The target is a rubrerythrin diiron-binding domain-containing protein from Candidatus Aerophobetes.

Target sequence: MQLTTASQVVNFARELEGKSAKLYEDLAQVYEENREAFLSLARENKKNKLRVQRVYTEVISDALETGFSFEGLNPEDYSIRTELIENNSYFDRIEIVTDAEEKIQEFYLEAAKQSKSFLTDISRAFEMMAKKRVERRLKLRSLQGTISCQEEDDLLREESG

Starting minibinder: SREAIKAAIRALAAEASGVISKIEDLMDNGDEDDEEVQEEIEENDRIVQSLFEAIDILERLLQ

In silico complex, binder last:
Amino acid sequence: MQLTTASQVVNFARELEGKSAKLYEDLAQVYEENREAFLSLARENKKNKLRVQRVYTEVISDALETGFSFEGLNPEDYSIRTELIENNSYFDRIEIVTDAEEKIQEFYLEAAKQSKSFLTDISRAFEMMAKKRVERRLKLRSLQGTISCQEEDDLLREESG
Amino acid sequence: SREAIKAAIRALAAEASGVISKIEDLMDNGDEDDEEVQEEIEENDRIVQSLFEAIDILERLLQ
Repeated sequence: MQLTTASQVVNFARELEGKSAKLYEDLAQVYEENREAFLSLARENKKNKLRVQRVYTEVISDALETGFSFEGLNPEDYSIRTELIENNSYFDRIEIVTDAEEKIQEFYLEAAKQSKSFLTDISRAFEMMAKKRVERRLKLRSLQGTISCQEEDDLLREESG
Repeated sequence: SREAIKAAIRALAAEASGVISKIEDLMDNGDEDDEEVQEEIEENDRIVQSLFEAIDILERLLQ
């Protein structure tokens, strides 16, 4: 089913931010060395969600008066994983989260494109959320190189093995 | 009527805005390590979710 109302698009954004936050919280539980960095990323997801929701409450009257509707977004195009895969390496788990951030960026860019003509303020908020994903992926690349997290994986694999 | 539905949507959005502000205050001023603060944030987040679900239902009636 395509998302066509502003509230449907905002609710899906909420879902994506929540799934992303959960992935970071799961990483923080497993990897002590980068725990604070992952928790900070999860907190940013929660703030992003609130920002999008707030801007919607500010534009709702304009959307109602103009009869605004999105052309459509397909949730299947932006599907992200909700759980870390057991027995994956730290490197692979960071790849999973990086891929999720790319999908979230694609969603926000498309939502911004479809809302640009009628709801400028929410379109701008979607664009800002998309830009945040670029910075986030750079940070994830840096975190991916943490030696102690890779060494912890090696110990866990030997014990399972 | 359509005007009554729009009024209801506006009222729900206003209520959601207030709850969002409460969550923002908790996140900005609360101790992020305090379990009770985090529980309060989650409870209010569920309220916002319910309000937006109600808005979605009403918006579909206008289409």

All structures and effects on binding described here are computed predictions, not measurements.

## Design 1: F52L

Phe52, on the binder's second helix, rests against target Val10, Gln53, Tyr56 and Thr57. With F52L, predicted affinity is essentially unchanged. The smaller leucine reaches only Gln53 and Tyr56, which seems sufficient in this setting. The starting sequence remains the working design.

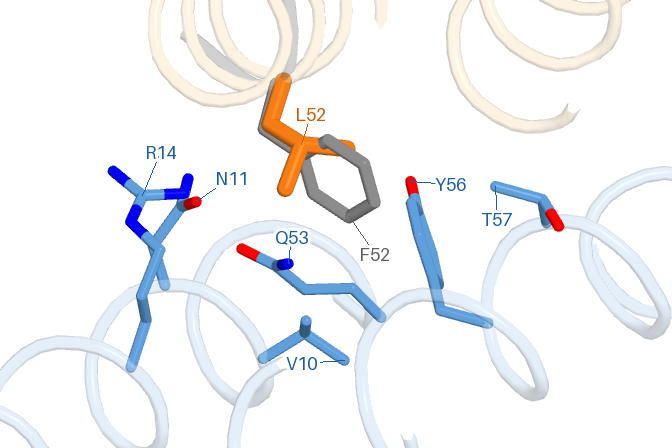
F52L near target Val10, Gln53, Tyr56 and Thr57, with the old side chain gray, the new one orange and target residues blue. Throughout, dashed lines are the polar contacts of just the one model drawn; some don't hold up in repeat predictions, and the text doesn't count them.

## Design 2: I55M

I55M replaces a second-helix isoleucine that leans on target Tyr56. Predicted affinity increases, and this becomes the working design. Methionine touches the same tyrosine, while binder Glu59 gains contacts with target Thr5 and the Ala6 backbone, though some contacts elsewhere disappear. A flexible, unbranched side chain may let this end of the helix settle better.

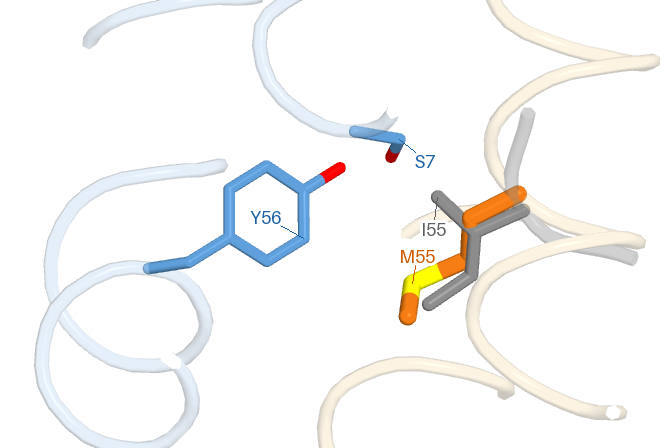
I55M with target Ser7 and Tyr56.

## Design 3: F52L with Met55

F52L returns, now with Met55 present and Phe52 contacting target Val10, Gln53 and Tyr56. This time predicted affinity decreases, so Phe52 stays. Leucine again loses Val10, as it did without penalty in design 1. The value of the ring apparently depends on its surroundings.

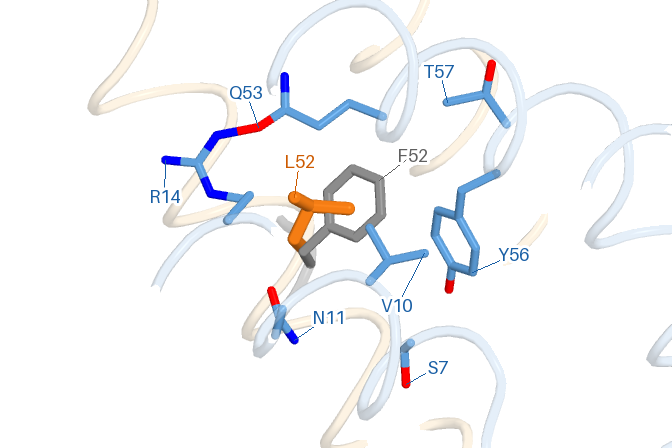
F52L among target Val10, Gln53, Tyr56 and their neighbors.

## Design 4: V48S

V48S changes a second-helix valine that only grazes target Gln53. Predicted affinity holds steady, and Val48 is retained. Serine hydrogen-bonds to Gln53, but binder Gln49 and Glu59 lose bonds to target Arg14 and Thr5, so gains and losses may cancel.

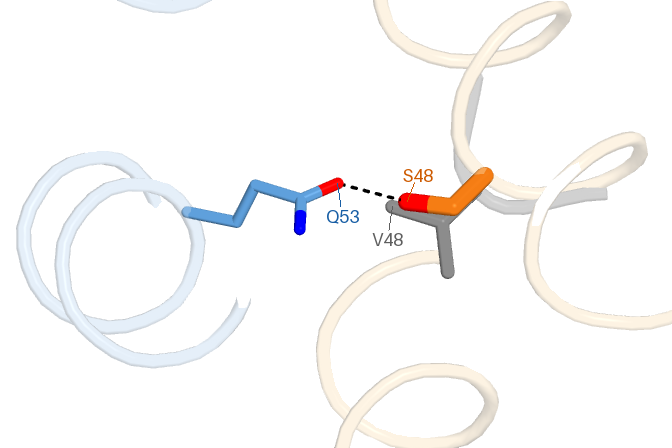
V48S beside target Gln53.

## Design 5: I9R, M27A, L58A, R60E

On the binder's first helix, Ile9 sits against target Ile60 and Leu64, and Met27 contacts target Arg43 and Lys47. On the second, Leu58 has no stable target partner and Arg60 brushes target Thr5 and Gln8.

Predicted affinity decreases sharply, and the set is discarded. Arg9 keeps the old contacts and hydrogen-bonds to target Tyr56, and Glu60 bonds to Gln8, but neither alanine holds the target. Placing a charge on a hydrophobic patch or stripping away the Met27 contacts could be responsible, though the changes cannot be separated.

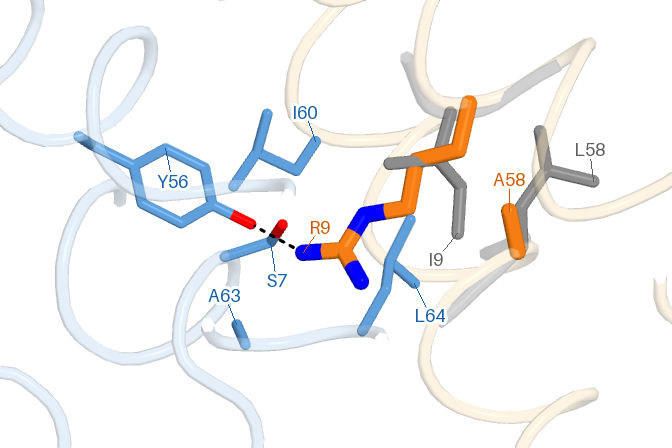
I9R and L58A with target Tyr56, Ile60 and Leu64.

## Design 6: S17N, F52Y, D56H, E59M

Binder Ser17 touches target Thr57, and Phe52 lies against Val10, Gln53 and Tyr56. Binder Asp56 contacts target Thr5 and Gln8, while Glu59 hydrogen-bonds to Thr5, Ser7, Tyr56 and the backbone of Ala6 and Ser7.

The result is a large decrease in predicted affinity, and the working design stands. Tyr52 preserves the ring contacts, but Asn17 and His56 hardly reach the target, and Met59 turns to target Ile60 and Leu64. Losing both acidic anchors near the target's N-terminus together is a plausible cause.

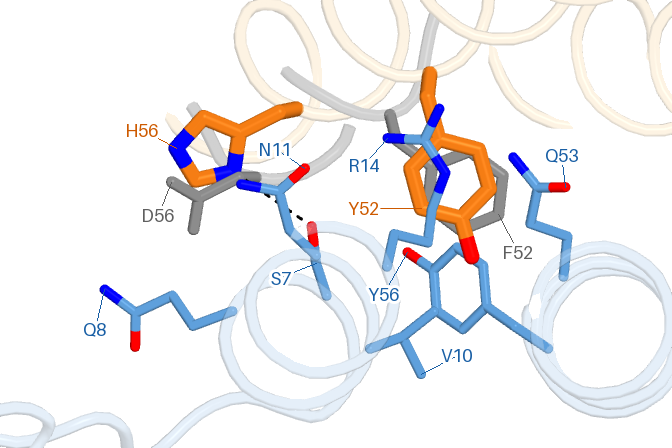
F52Y and D56H near target Ser7, Gln8, Val10, Gln53 and Tyr56.

## Design 7: E59Q

E59Q alone removes the charge from the binder glutamate that bonds to target Thr5, Ala6, Ser7 and Tyr56. Predicted affinity decreases, so Glu59 is kept. Glutamine still bonds to the Ser7 and Tyr56 side chains but loses the bonds to Thr5 and the backbone. A carboxylate probably suits the backbone NH groups at the start of this target helix better than an amide does, at least in this working design.

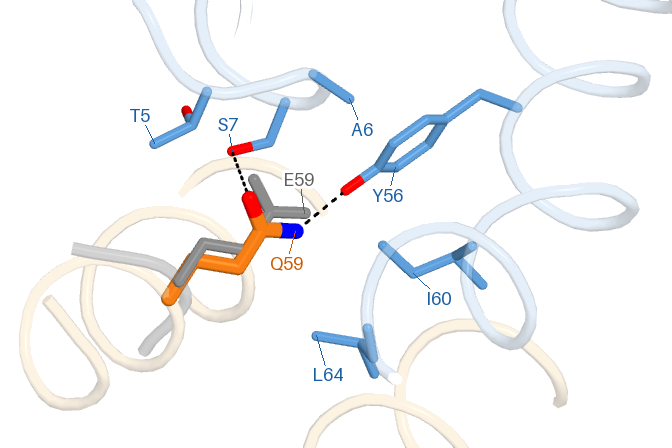
E59Q with target Thr5, Ala6, Ser7 and Tyr56.

## Design 8: R10N

R10N shortens a first-helix arginine lying against target Leu64. There is no appreciable shift in predicted affinity, and the change is not adopted. Asparagine only skims target Ile60, Ser61 and Leu64, suggesting that the arginine's contact contributes little.

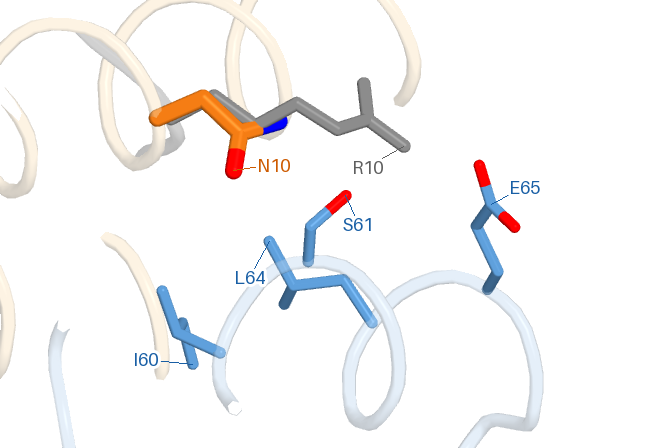
R10N near target Ile60, Ser61 and Leu64.

## Design 9: I23V

I23V trims a first-helix isoleucine that contacts target Leu50. Predicted affinity stays level, and Ile23 remains. Valine still reaches Leu50, so a smaller hydrophobic group seems adequate.

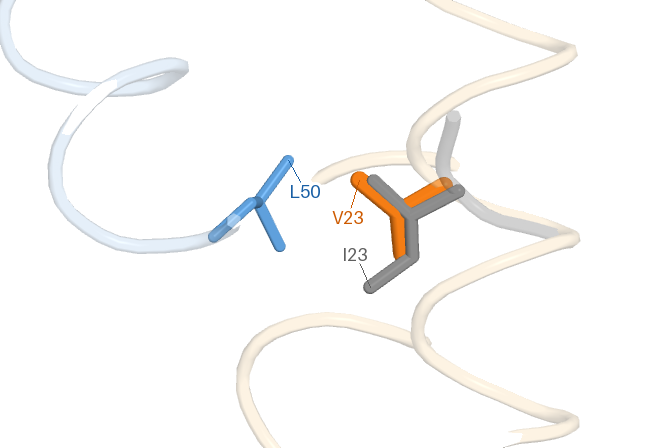
I23V against target Leu50.

## Design 10: D45I, Q49W, D56I, E59H

These changes all fall on the binder's second helix. Asp45 forms salt bridges with target Arg14 and Lys49, Gln49 bonds to Arg14, and Asp56 and Glu59 hold the region around target Thr5.

Predicted affinity decreases steeply, and nothing is carried forward. The binder has no reliably predicted placement, so its new contacts cannot be read. Replacing so much of this polar face with bulky or hydrophobic groups likely removes the pairings that orient it.

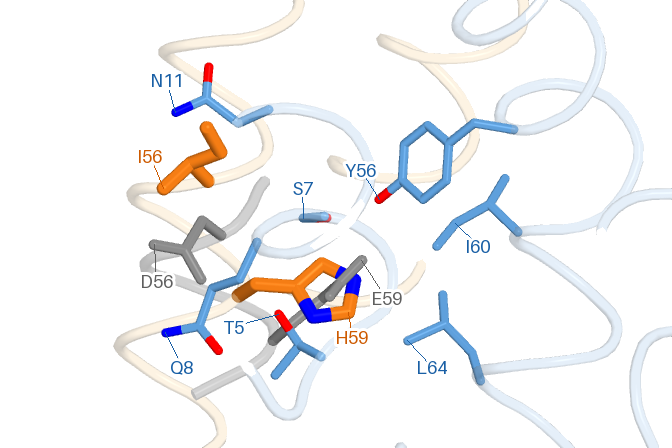
E59H and D56I with target Thr5, Ser7, Gln8 and Tyr56.

## Design 11: K6S

Lys6, early in the binder's first helix, touches target Leu64. K6S leaves predicted affinity about where it was and is not kept. Serine scarcely reaches Leu64, so this edge contact looks dispensable.

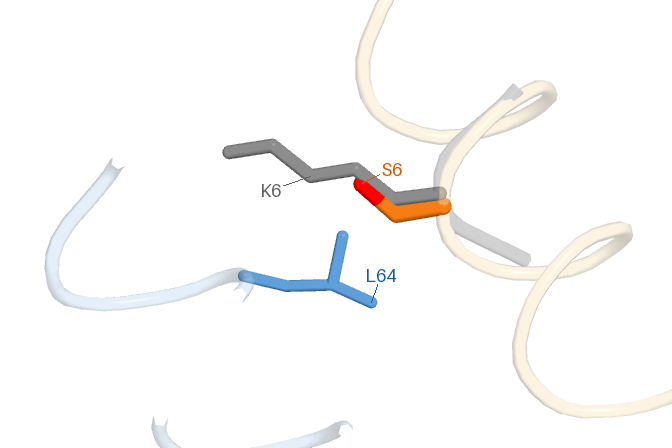
K6S beside target Leu64.

## Design 12: A13T, E32D, D45S, E53N

Binder Ala13 sits against target Thr57, and Glu32, in the connecting loop, pairs with target Arg43. Binder Asp45 bridges to target Arg14 and Lys49, while Glu53 makes only glancing contact with Asn11.

Together the changes decrease predicted affinity and are dropped. Thr13 adds contact with target Ile60, Asp32 keeps its salt bridge and Asn53 remains marginal. Ser45 loses both salt bridges, making it the likeliest suspect, although it is not tested alone.

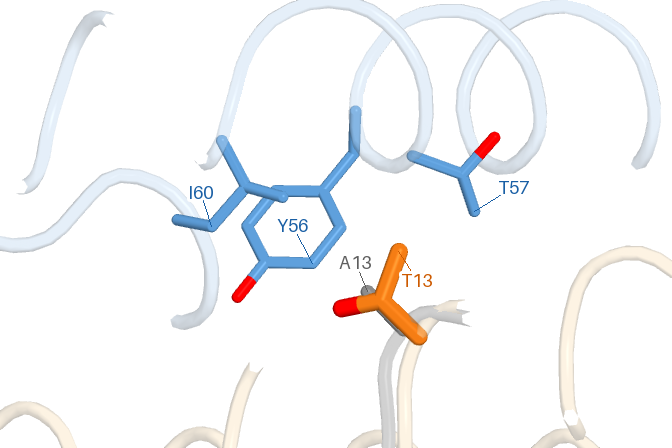
A13T with target Tyr56, Thr57 and Ile60.

## Design 13: A8R, I20T, E35P, Q49K

Binder Ala8 and Glu35 have no lasting target contacts. Ile20, midway along the first helix, rests on target Gln53 and Arg54, and binder Gln49 bonds to target Arg14.

Predicted affinity increases, making this the new working design. Thr20 keeps the packing, reaches target Leu50 and hydrogen-bonds to Gln53. Its methyl and hydroxyl groups plausibly suit this partly polar surface. Lys49 gives up Arg14 and makes a backbone hydrogen bond with target Asn11. Arg8 and Pro35 stay off the interface, though proline near the start of a helix might steady the fold. No single change can be credited.

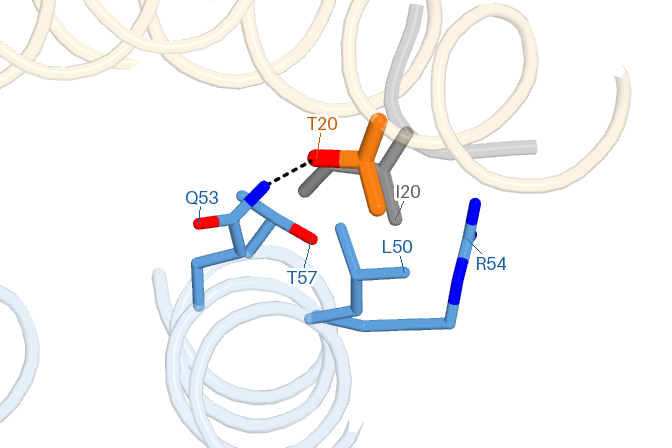
I20T with target Leu50, Gln53, Arg54 and Thr57.

## Design 14: S21A, I23M, M27V, E59M

Binder Ser21 bonds to target Arg54, Ile23 touches Leu50, and Met27 spans Arg43, Lys46 and Lys47. Binder Glu59 now bonds to target Ser7 and Tyr56 and rests on Thr5.

Little happens to predicted affinity, and the working design stands. Ala21 loses its bond, Met23 keeps Leu50, Val27 contacts Lys47 and Leu50, and Met59 retains only Thr5. The contacts do not clearly explain this tolerance. Glu59 had already lost some bonds in design 13 and may matter less here, or the other changes may compensate.

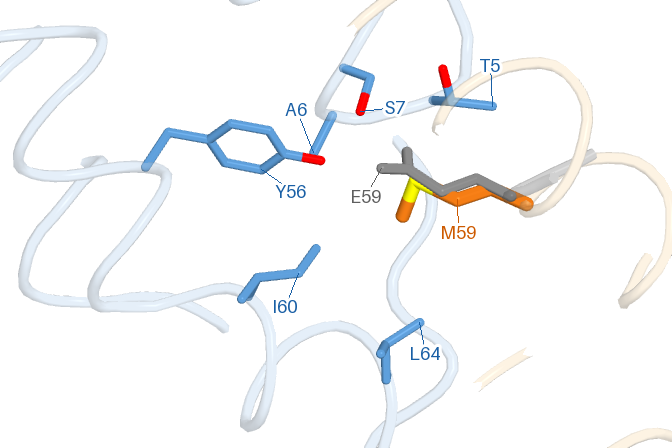
E59M near target Thr5, Ser7 and Tyr56.

## Design 15: T20D

T20D puts an acid in place of the binder threonine that contacts target Leu50, Gln53 and Arg54. A large decrease in predicted affinity follows, so Thr20 stays. Aspartate gains a salt bridge with Arg54, but the hydrogen bond to Gln53 disappears, and binder Ser17 and Ser21 both lose their bonds to Arg54. The charge may pull the arginine from those partners and be costly to bury beside Leu50, where uncharged isoleucine and threonine both fit.

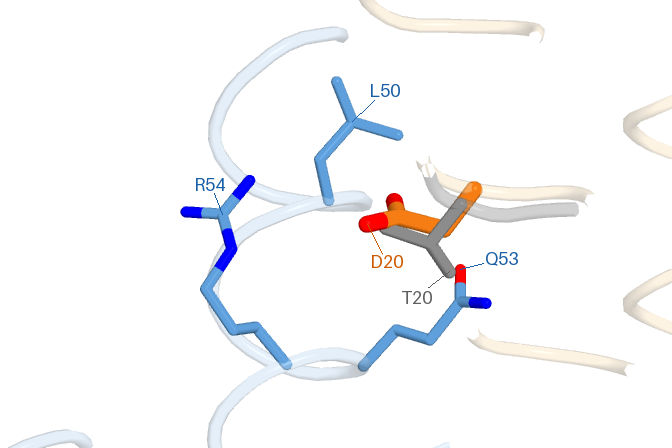
T20D with target Leu50, Gln53 and Arg54.

## Design 16: S17A, F52L, M55L, R60Q

Binder Ser17 bonds to target Arg54, and Arg60 to Gln8. Binder Phe52 now covers target Ser7, Val10, Asn11, Gln53, Tyr56 and Thr57, with Met55 also on Tyr56.

Predicted affinity is about the same, and the changes are not kept. Ala17 rests on Thr57, Leu52 shifts toward target Arg14, Leu55 keeps Tyr56, and Gln60 largely lets go. New contacts elsewhere, including a salt bridge from binder Arg10 to target Glu65, may offset the losses.

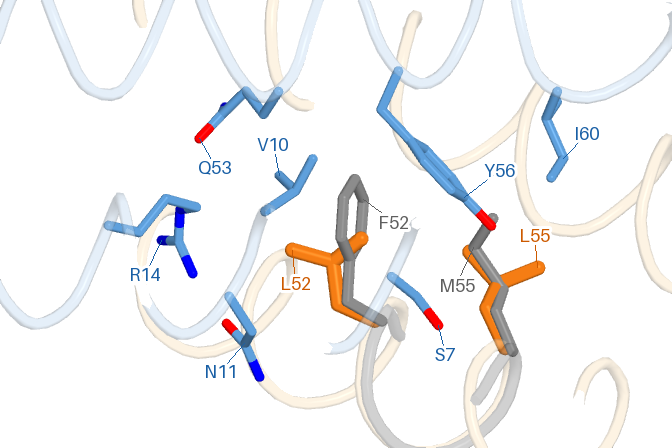
F52L and M55L with target Ser7, Asn11, Arg14 and Tyr56.

## What the predictions favor

The best overall is design 13, which carries A8R, I20T, E35P, Q49K and I55M and has a confidently predicted interface.

Final sequence: SREAIKARIRALAAEASGVTSKIEDLMDNGDEDDPEVQEEIEENDRIVKSLFEAMDILERLLQ

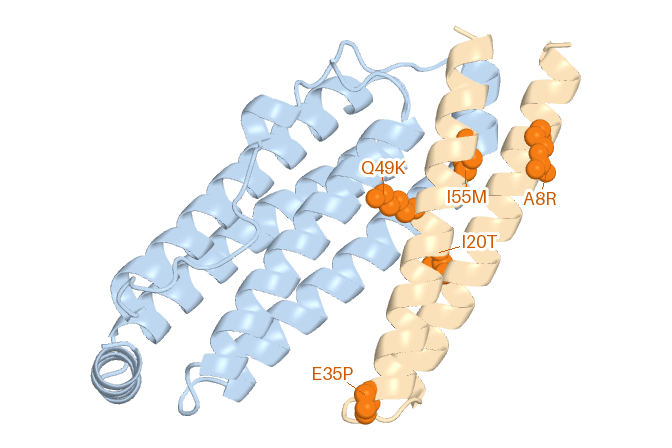
The final complex, with the target pale blue, the binder pale orange and side chains that differ from the start as orange spheres.

The predictions favor hydrophobic binder residues at position 9 against target Ile60 and Leu64, at 23 against Leu50, and at 27 along Lys47. Around target Tyr56 they favor methionine at 55 and phenylalanine at 52, with leucine tolerated in some settings. Binder position 20 does best uncharged, with threonine reaching Gln53 while Ser17, Ser21 and Glu24 engage Arg54.

Acidic binder residues suit the margins: Glu32 for target Arg43, Asp45 for Arg14 and Lys49, and Asp56 and Glu59 for the region around Thr5 and Ser7, although the need for Glu59 depends on context. Binder positions 6, 10 and 48 appear permissive. The predictions argue against aspartate at 20, against removing several second-helix acids together and, less certainly, against a charge at 9 combined with alanine at 27.